A phenylalanine, set in a loop between an arginine and a proline, was the landmark of this site on an mRNA interferase from the Patescibacteria group. The binder was a nanobody. All structures and outcomes here were computed predictions, untested by experiment.

Target sequence: MKPGDIWIVHIPELGTHEQSGVRPAVIVASVTKTIVTIIPCTSNKAALRFPFTLSITPTEKNGLTSTSIALIFHIRAIDTSLLKKKAGELSKKDFASIKKEARKLIG

Starting nanobody: QVQLQESGGGLVQAGGSLRLSCAASERISSIDVMGWFRQGPGKEREFAAAILVRYRVTYYADSVKGRFTISRDNDKNTVYLQMNSLKPDDTAVYYCAAVTEGYYSYGSSLGLTIYWGQGTQVTVSS

Backbone model:
């Protein structure tokens, strides 16, 4: 897996473990061999009202099935064991936009 | 389920100050973002301020930057909006909002839940 990839991930801190309760996430960086920084996505377009969100249009290469909202304010490190399946890869343009927005969190 | 209750709105003269409070029914640690939106007469609801709870990062709309301060009190499960140097243009219903993670399913909006408070009126007279 590499930066700009989209993976299907399971995030266990949601209060329930449902086998259908997984989400797309953008791979931002490898921290260690077992720790990766990700930005989860949602299909809830109302999220765009908040800062640190960006819309991603589905493409054949990125593997998304519908317009997805990158929740940059949810950026977090996770264990790579939570990565279930590679869905695709973002375009260079879309990943650059996400990185630009994420840099604002650092100030 | 998160329930949000705003308080602290009212009538204030231009140049004055108000402090809004938003009490959340669940632990703040389960909430990733809390924020304030406002809706003025004849306008759409617009972003005002947010705090990213996990990173302790605050962010403000340009129209309120330097005048408004968002903060939180972990012990009281409460987020505040300190509004200084108020202008008539700040007149609006102010809504508290919280973003939590929920169930995820393929192609579903269940992975993110946005909770809204009922709103509190702020009126700034000239």
């Amino acid at each position: 897996m590499k930066p700009g990839d989209i993976w299907i991930v399971h995030i266990p801190e949601l209060g329930t473990h449902e086998q259908s309760g997984v989400r797309p996430a953008v791979i931002v960086a490898s921290v260690t061999k077992t720790i990766v920084t990700i930005i989860p996505c949602t299909s809830n377009k109302a999220a765009l009202r908040f800062p640190f969100t960006l819309s991603i249009t589905p493409t054949e290469k990125n593997g998304l099935t519908s317009t997805s909202i990158a929740l940059i304010f949810h950026i977090r490190a996770i264990d790579t064991s939570l990565l279930k399946k590679k869905a695709g890869e973002l375009s260079k343009k879309d990943f650059a936009s996400i990185k630009k927005e994420a840099r604002k969190l650092i100030g | 389920q998160v329930q949000l209750q705003e308080s602290g709105g009212g009538l204030v003269q231009a140049g004055g100050s108000l402090r809004l409070s938003c009490a959340a029914s669940e632990r703040i640690s389960s909430i990733d973002v809390m924020g304030w939106f406002r809706q003025g007469p004849g306008k759409e609801r617009e972003f005002a301020a947010a705090i990213l709870v996990r990173y302790r990062v605050t962010y403000y709309a340009d129209s309120v930057k330097g005048r408004f301060t968002i903060s939180r009190d972990n012990d009281k499960n409460t987020v505040y909006l300190q509004m200084n140097s108020l202008k008539p243009d700040d007149t609006a219903v102010y809504y508290c909002a919280a973003v939590t993670e929920g169930y995820y399913s393929y192609g579903s909006s269940l992975g993110l839940t946005i909770y809204w408070g009922q709103g509190t009126q702020v009126t700034v007279s000239s």

With each chain numbered sequentially, rather than by an antibody convention, that phenylalanine was target F50. Binder V33, F37, A97, V99 and I114 surrounded it, and CDR2 lay against target P51, F52 and F73. In a more polar area, binder D32 and E101 formed salt bridges to target R76, and E101 also paired with target R23. Each variant was compared with its parent, the best design up to that point.

The first variant, G102→T in CDR3, was predicted to match the parent as a binder. The glycine had only grazed target R23, and threonine found no lasting partner. Neighbouring binder Y103 gained contact with target I11, without evident benefit, and glycine stayed.

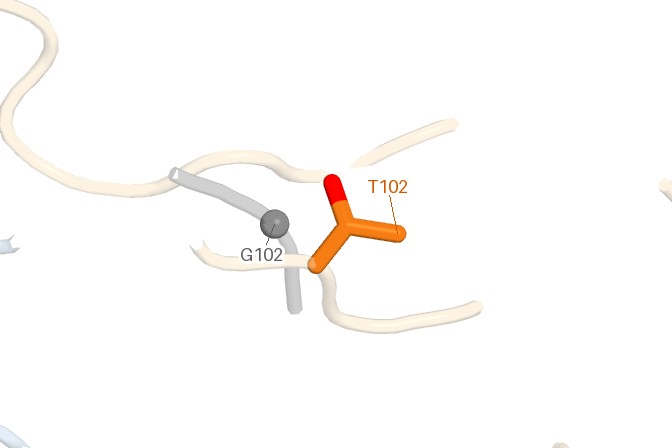
Binder G102→T, with the old residue gray and the new one orange; target residues, blue in close-ups, were too distant to be drawn. Dashes in these pictures mark polar contacts in a single prediction; the discussion ignores those that don't recur across predictions.

Per the model, S105→N in CDR3 moved binding neither up nor down. Serine had brushed target V22, whereas asparagine made no steady contact. So marginal a contact probably had little to contribute, and the parent was retained.

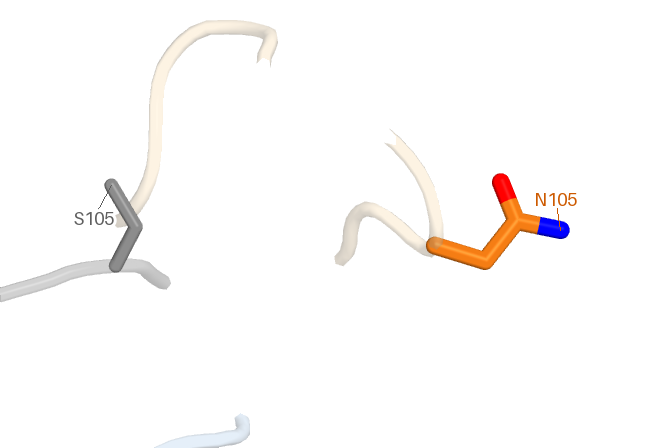
Binder S105→N, with the old binder overlaid on the new pose and no target residue near enough to draw.

S109→D, also in CDR3, left the predicted hold on the target about as it was. Serine had rested against target N44; aspartate instead skimmed target R23 and S43, and binder V33 lost contact with target F50. An acid near an arginine can look promising, but no salt bridge formed, and the substitution was dropped.

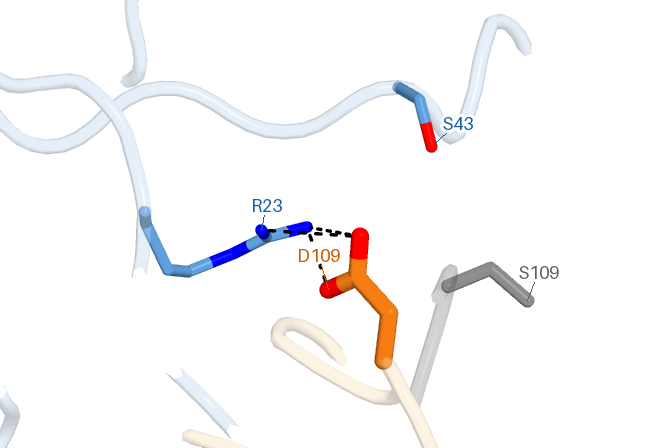
Binder S109→D near target R23 and S43, with the old binder overlaid on the new pose.

With V33→I in CDR1, the variant was expected to bind about as well as the parent. Both side chains lay against target F50 and F73, although the binder's pose shifted. The extra carbon reached no new partner, which suggested that valine already served these rings adequately. Valine remained.

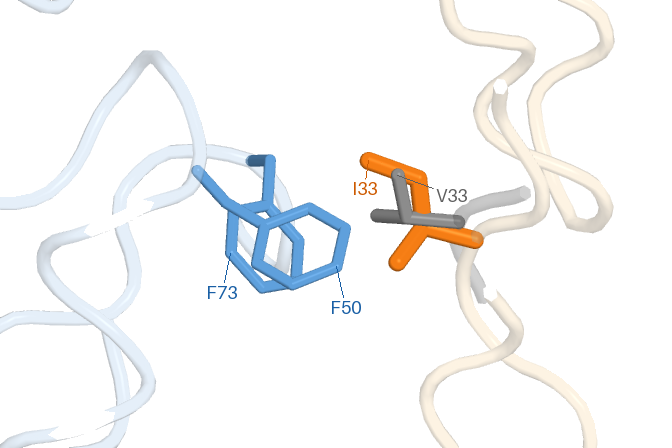
Binder V33→I with target F50 and F73.

After A97→M/S105→Y in CDR3, modelled binding fell steeply. In the parent, A97 had touched target F50 and S105 had grazed target V22; the variant could not be placed reliably on the target and was discarded. Methionine may have crowded F50 where only a methyl group had been needed, but the bulky tyrosine could also have been responsible.

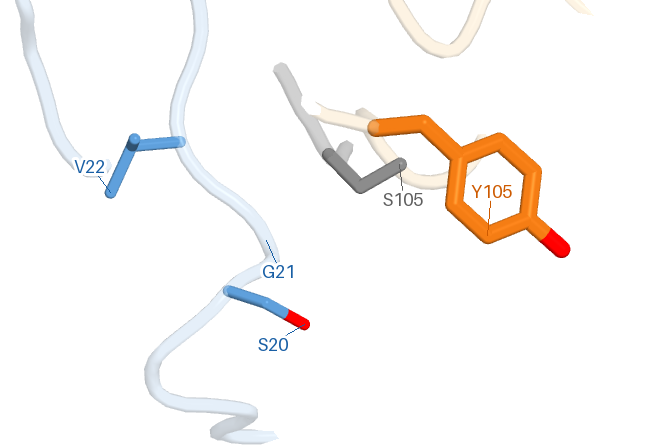
Binder S105→Y with target S20, G21 and V22, the variant overlaid on the parent's pose.

G107→E left the computed grip essentially unchanged. Neither residue at this CDR3 position made a persistent contact, so the new charge had no evident partner on the target. The starting design remained the parent.

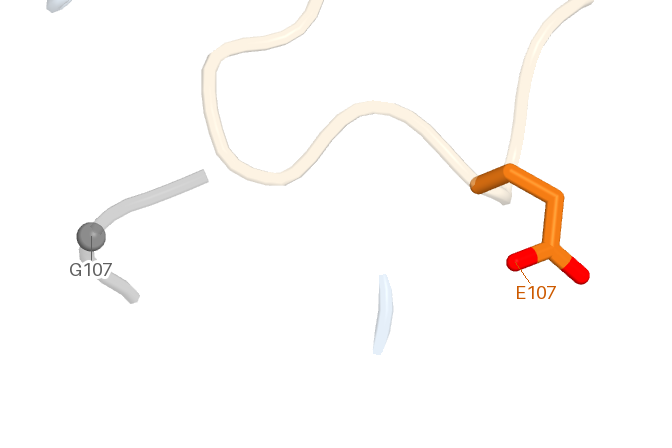
Binder G107→E, with the old binder overlaid on the new pose and no target residue within drawing range.

With E101→V in CDR3, the variant was predicted to outperform the parent by a wide margin. Glutamate had formed salt bridges with target R23 and R76 and leaned on H74. Valine gave up both bridges and nestled against target L71, F73 and H74. Elsewhere, binder Y103 reached target I11, binder L110 gained a backbone hydrogen bond to target T42, binder D32 shifted its packing from target H74 to F73, and binder V33 lost target F50.

The likely lesson was that this position faced a largely hydrophobic patch despite the nearby arginines. A carboxylate pays heavily for shedding water, and salt bridges do not always repay that cost. This variant became the parent.

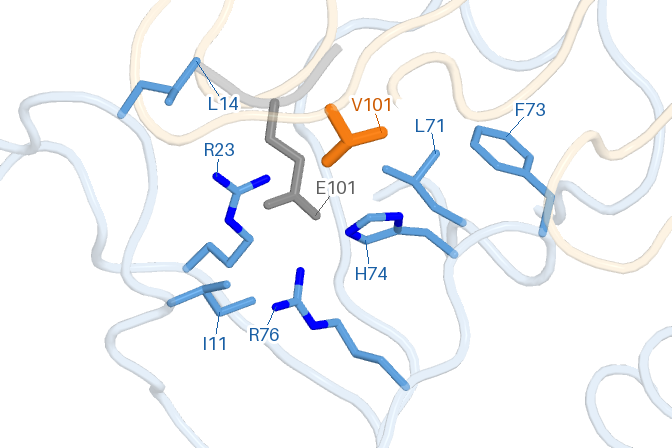
Binder E101→V with target residues including R23, L71, F73, H74 and R76.

V57→I/Y59→K in CDR2 moved predicted binding in neither direction. Isoleucine kept valine's contact with target F52 and added target L105, while lysine kept tyrosine's contact with target P51 but lost F52. Binder Y55 also stopped packing against target I75, and the hydrogen bond from binder L110 to target T42 disappeared. Gains and losses may have cancelled, and neither substitution was kept.

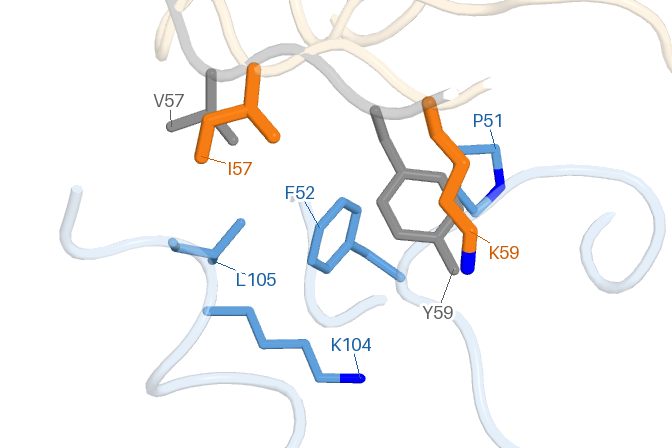
Binder V57→I/Y59→K with target P51, F52, K104 and L105.

S109→N left the modelled hold much as before and was set aside. Serine's contact with target N44 vanished with nothing steady in its place. Together with the earlier aspartate, this suggested that the contact was dispensable.

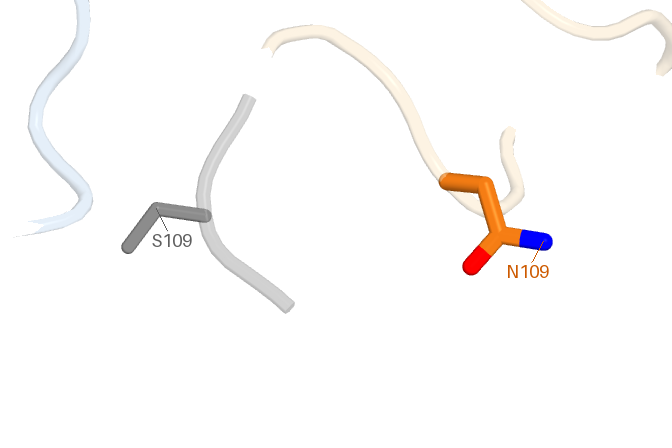
Binder S109→N, with the old binder overlaid on the new pose and no target residue close enough to show.

The variant carrying Y55→L in CDR2 was expected to bind better than the parent. Tyrosine had lain against target I75 and hydrogen-bonded to its backbone; leucine instead met target L105, in a helix. Binder V33 regained target F50, while binder A50 and V57 lost target P51 and F52, respectively. Pairing two leucines may have buried nonpolar surface more comfortably, although the surrounding adjustments could also have contributed. The substitution was carried forward alongside V101.

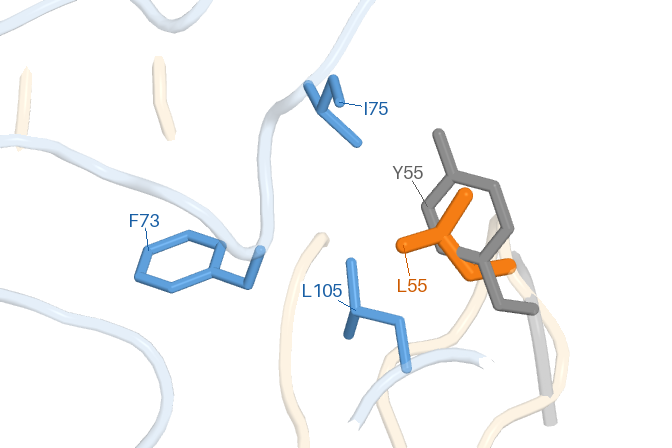
Binder Y55→L with target F73, I75 and L105.

Per the model, A97→L/Y104→N in CDR3 sent binding sharply downward. The parent's A97 had contacted target F50, and its Y104 by then lay against target Q19. No trustworthy pose emerged for the variant, which was rejected. Both pairs that enlarged A97 had now fared badly, pointing to limited room beside target F50, though neither tested that position alone.

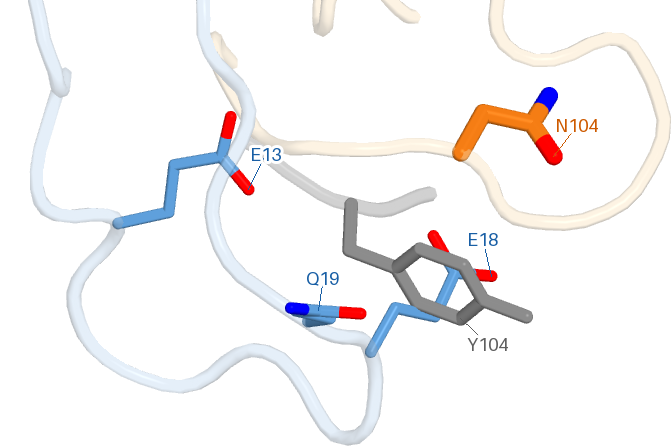
Binder Y104→N with target E13, E18 and Q19.

L52→I/L112→F tightened the predicted hold. In CDR2, isoleucine touched target F52 and F73 just as leucine had. In CDR3, phenylalanine preserved leucine's contacts with target T42, N44, A47 and L71, including the backbone hydrogen bond to N44, and extended to F73. Binder A50 and V57 recovered target P51 and F52, while binder V99 lost target F73.

A larger ring meeting another aromatic residue was a plausible source of the gain, but the two substitutions came together and the credit could not be divided. Both entered the new parent.

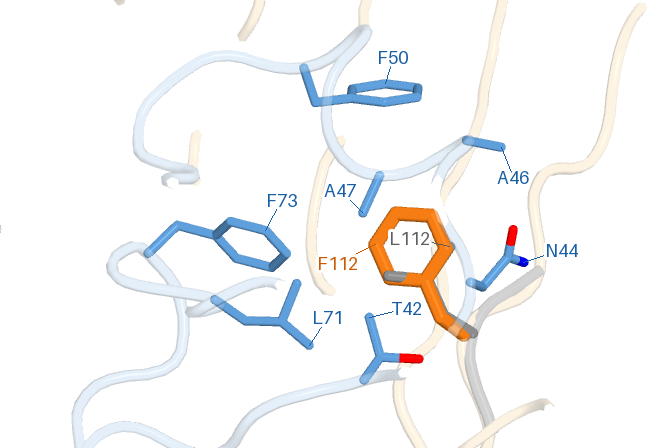
Binder L112→F with target T42, N44, A46, A47, F50, L71 and F73.

With Y104→L in CDR3, the variant was computed to be about the parent's equal. Tyrosine had been resting on target E13, which leucine scarcely reached. The tyrosine had changed partners as the design evolved, as might be expected of a peripheral residue with no fixed seat. It was left in place.

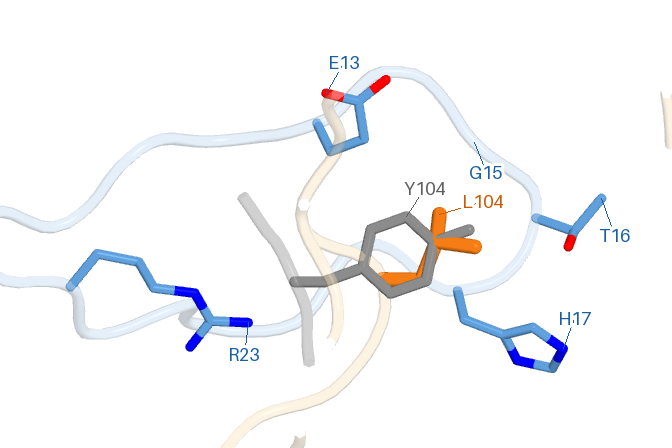
Binder Y104→L with target E13, G15, T16, H17 and R23.

G102→T, tried in the current parent, shifted modelled binding neither way. Glycine had lightly touched target E13, threonine made no stable contact, and binder Y103 lost its packing against target R23. Threonine had thus offered no advantage in two backgrounds, and it was not adopted.

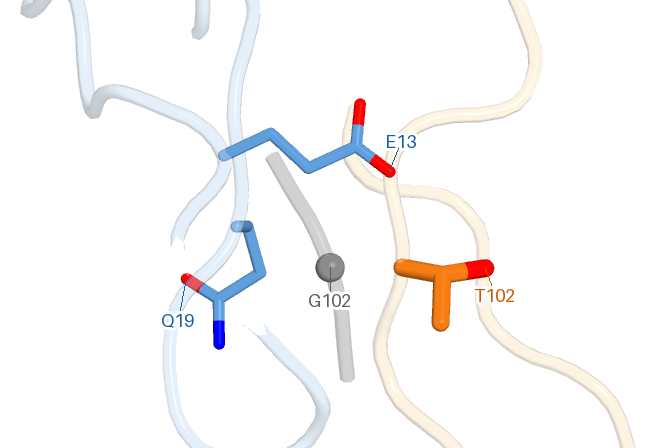
Binder G102→T with target E13 and Q19.

Y103→D in CDR3 left the expected grip about the same. Tyrosine had contacted target I11, R23, P40 and H74, with a hydrogen bond to H74, and aspartate maintained none of this. Binder L110 gained a contact with target S43, but the contacts did not explain why so large a loss was tolerated. The parent kept its tyrosine, though a well-connected residue was evidently not always an essential one.

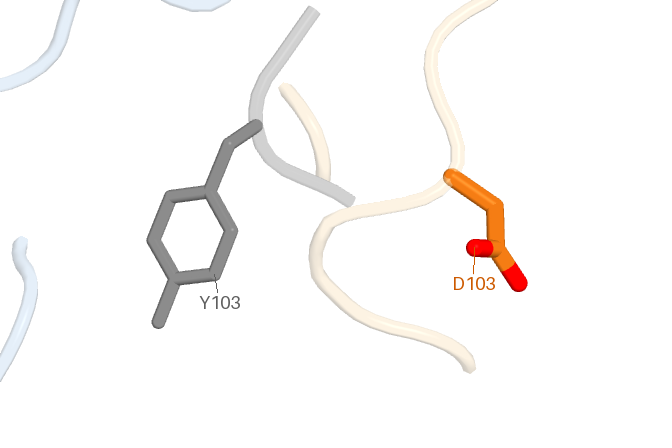
Binder Y103→D, with the old binder overlaid on the new pose and no target residue near enough to appear.

Against V57→K in CDR2, the parent was predicted to be the better binder. Valine had touched target F52; lysine retained that contact, reached target L105 and hydrogen-bonded to the backbone of target K104. Isoleucine had also reached L105 without a net penalty, albeit in a pair and in an earlier parent. Charge was therefore a reasonable suspect, since lysine placed it beside hydrophobic residues and another lysine. Valine was retained.

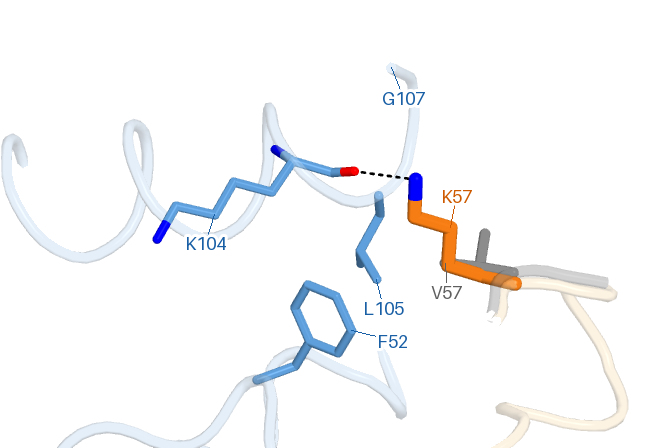
Binder V57→K with target F52, K104, L105 and G107.

After Y106→T in CDR3, computed binding stayed roughly level. Tyrosine had only skirted target S20, and threonine had no consistent partner. The ring apparently contributed little to the interface, and the parent stood.

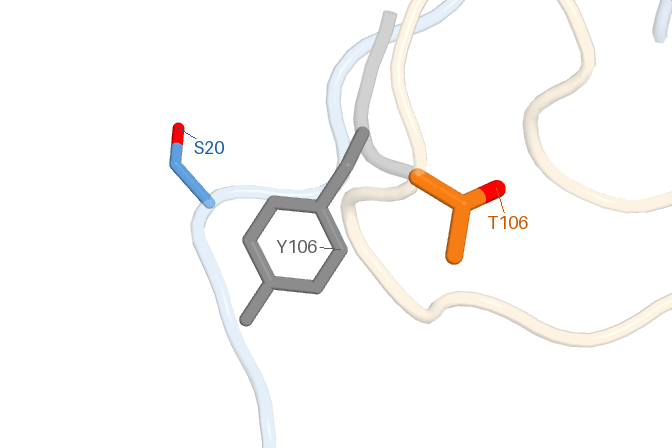
Binder Y106→T with target S20.

The best design overall carried L52→I/Y55→L/E101→V/L112→F. It was predicted to bind far better than the starting nanobody, and its interface was modelled with confidence.

Final nanobody: QVQLQESGGGLVQAGGSLRLSCAASERISSIDVMGWFRQGPGKEREFAAAIIVRLRVTYYADSVKGRFTISRDNDKNTVYLQMNSLKPDDTAVYYCAAVTVGYYSYGSSLGFTIYWGQGTQVTVSS

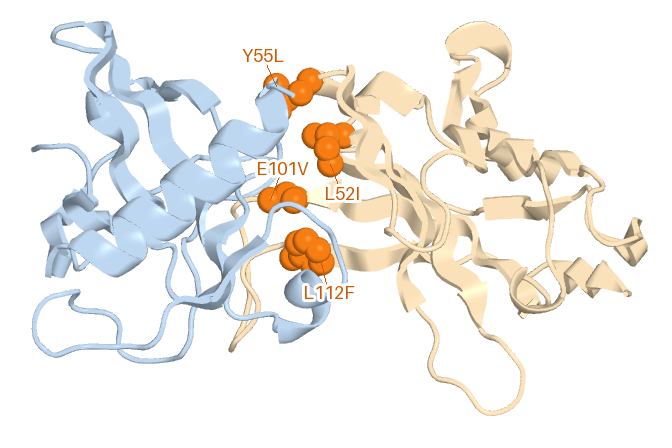
The final complex, with the target pale blue, the binder pale orange and the side chains that differed from the start as orange spheres.

Taken together, the predictions favored well-fitted nonpolar side chains over target F50, P51, F52, L71 and F73. The clearest preference was for valine over glutamate at binder position 101, even at the price of salt bridges. Leucine was favored at binder position 55, facing target L105, as was the pairing of a branched I52 with an aromatic F112 around target F73. Binder V33, F37, A97, V99 and I114 enclosed target F50, while binder F47, A50, V57 and Y59 covered the target's P51 and F52, although several of these were never varied. Hydrogen bonds from binder D32 to target H74, binder R54 to target I75, and binder L110 and F112 to target T42 and N44 completed the main interface.

The predictions argued against lysine at binder position 57 and, less certainly, against enlarging A97. Single substitutions across binder positions 102 to 107 and at 109 made little difference. What the models favored was a close hydrophobic fit around the target's phenylalanines, more than simply adding contacts or charges.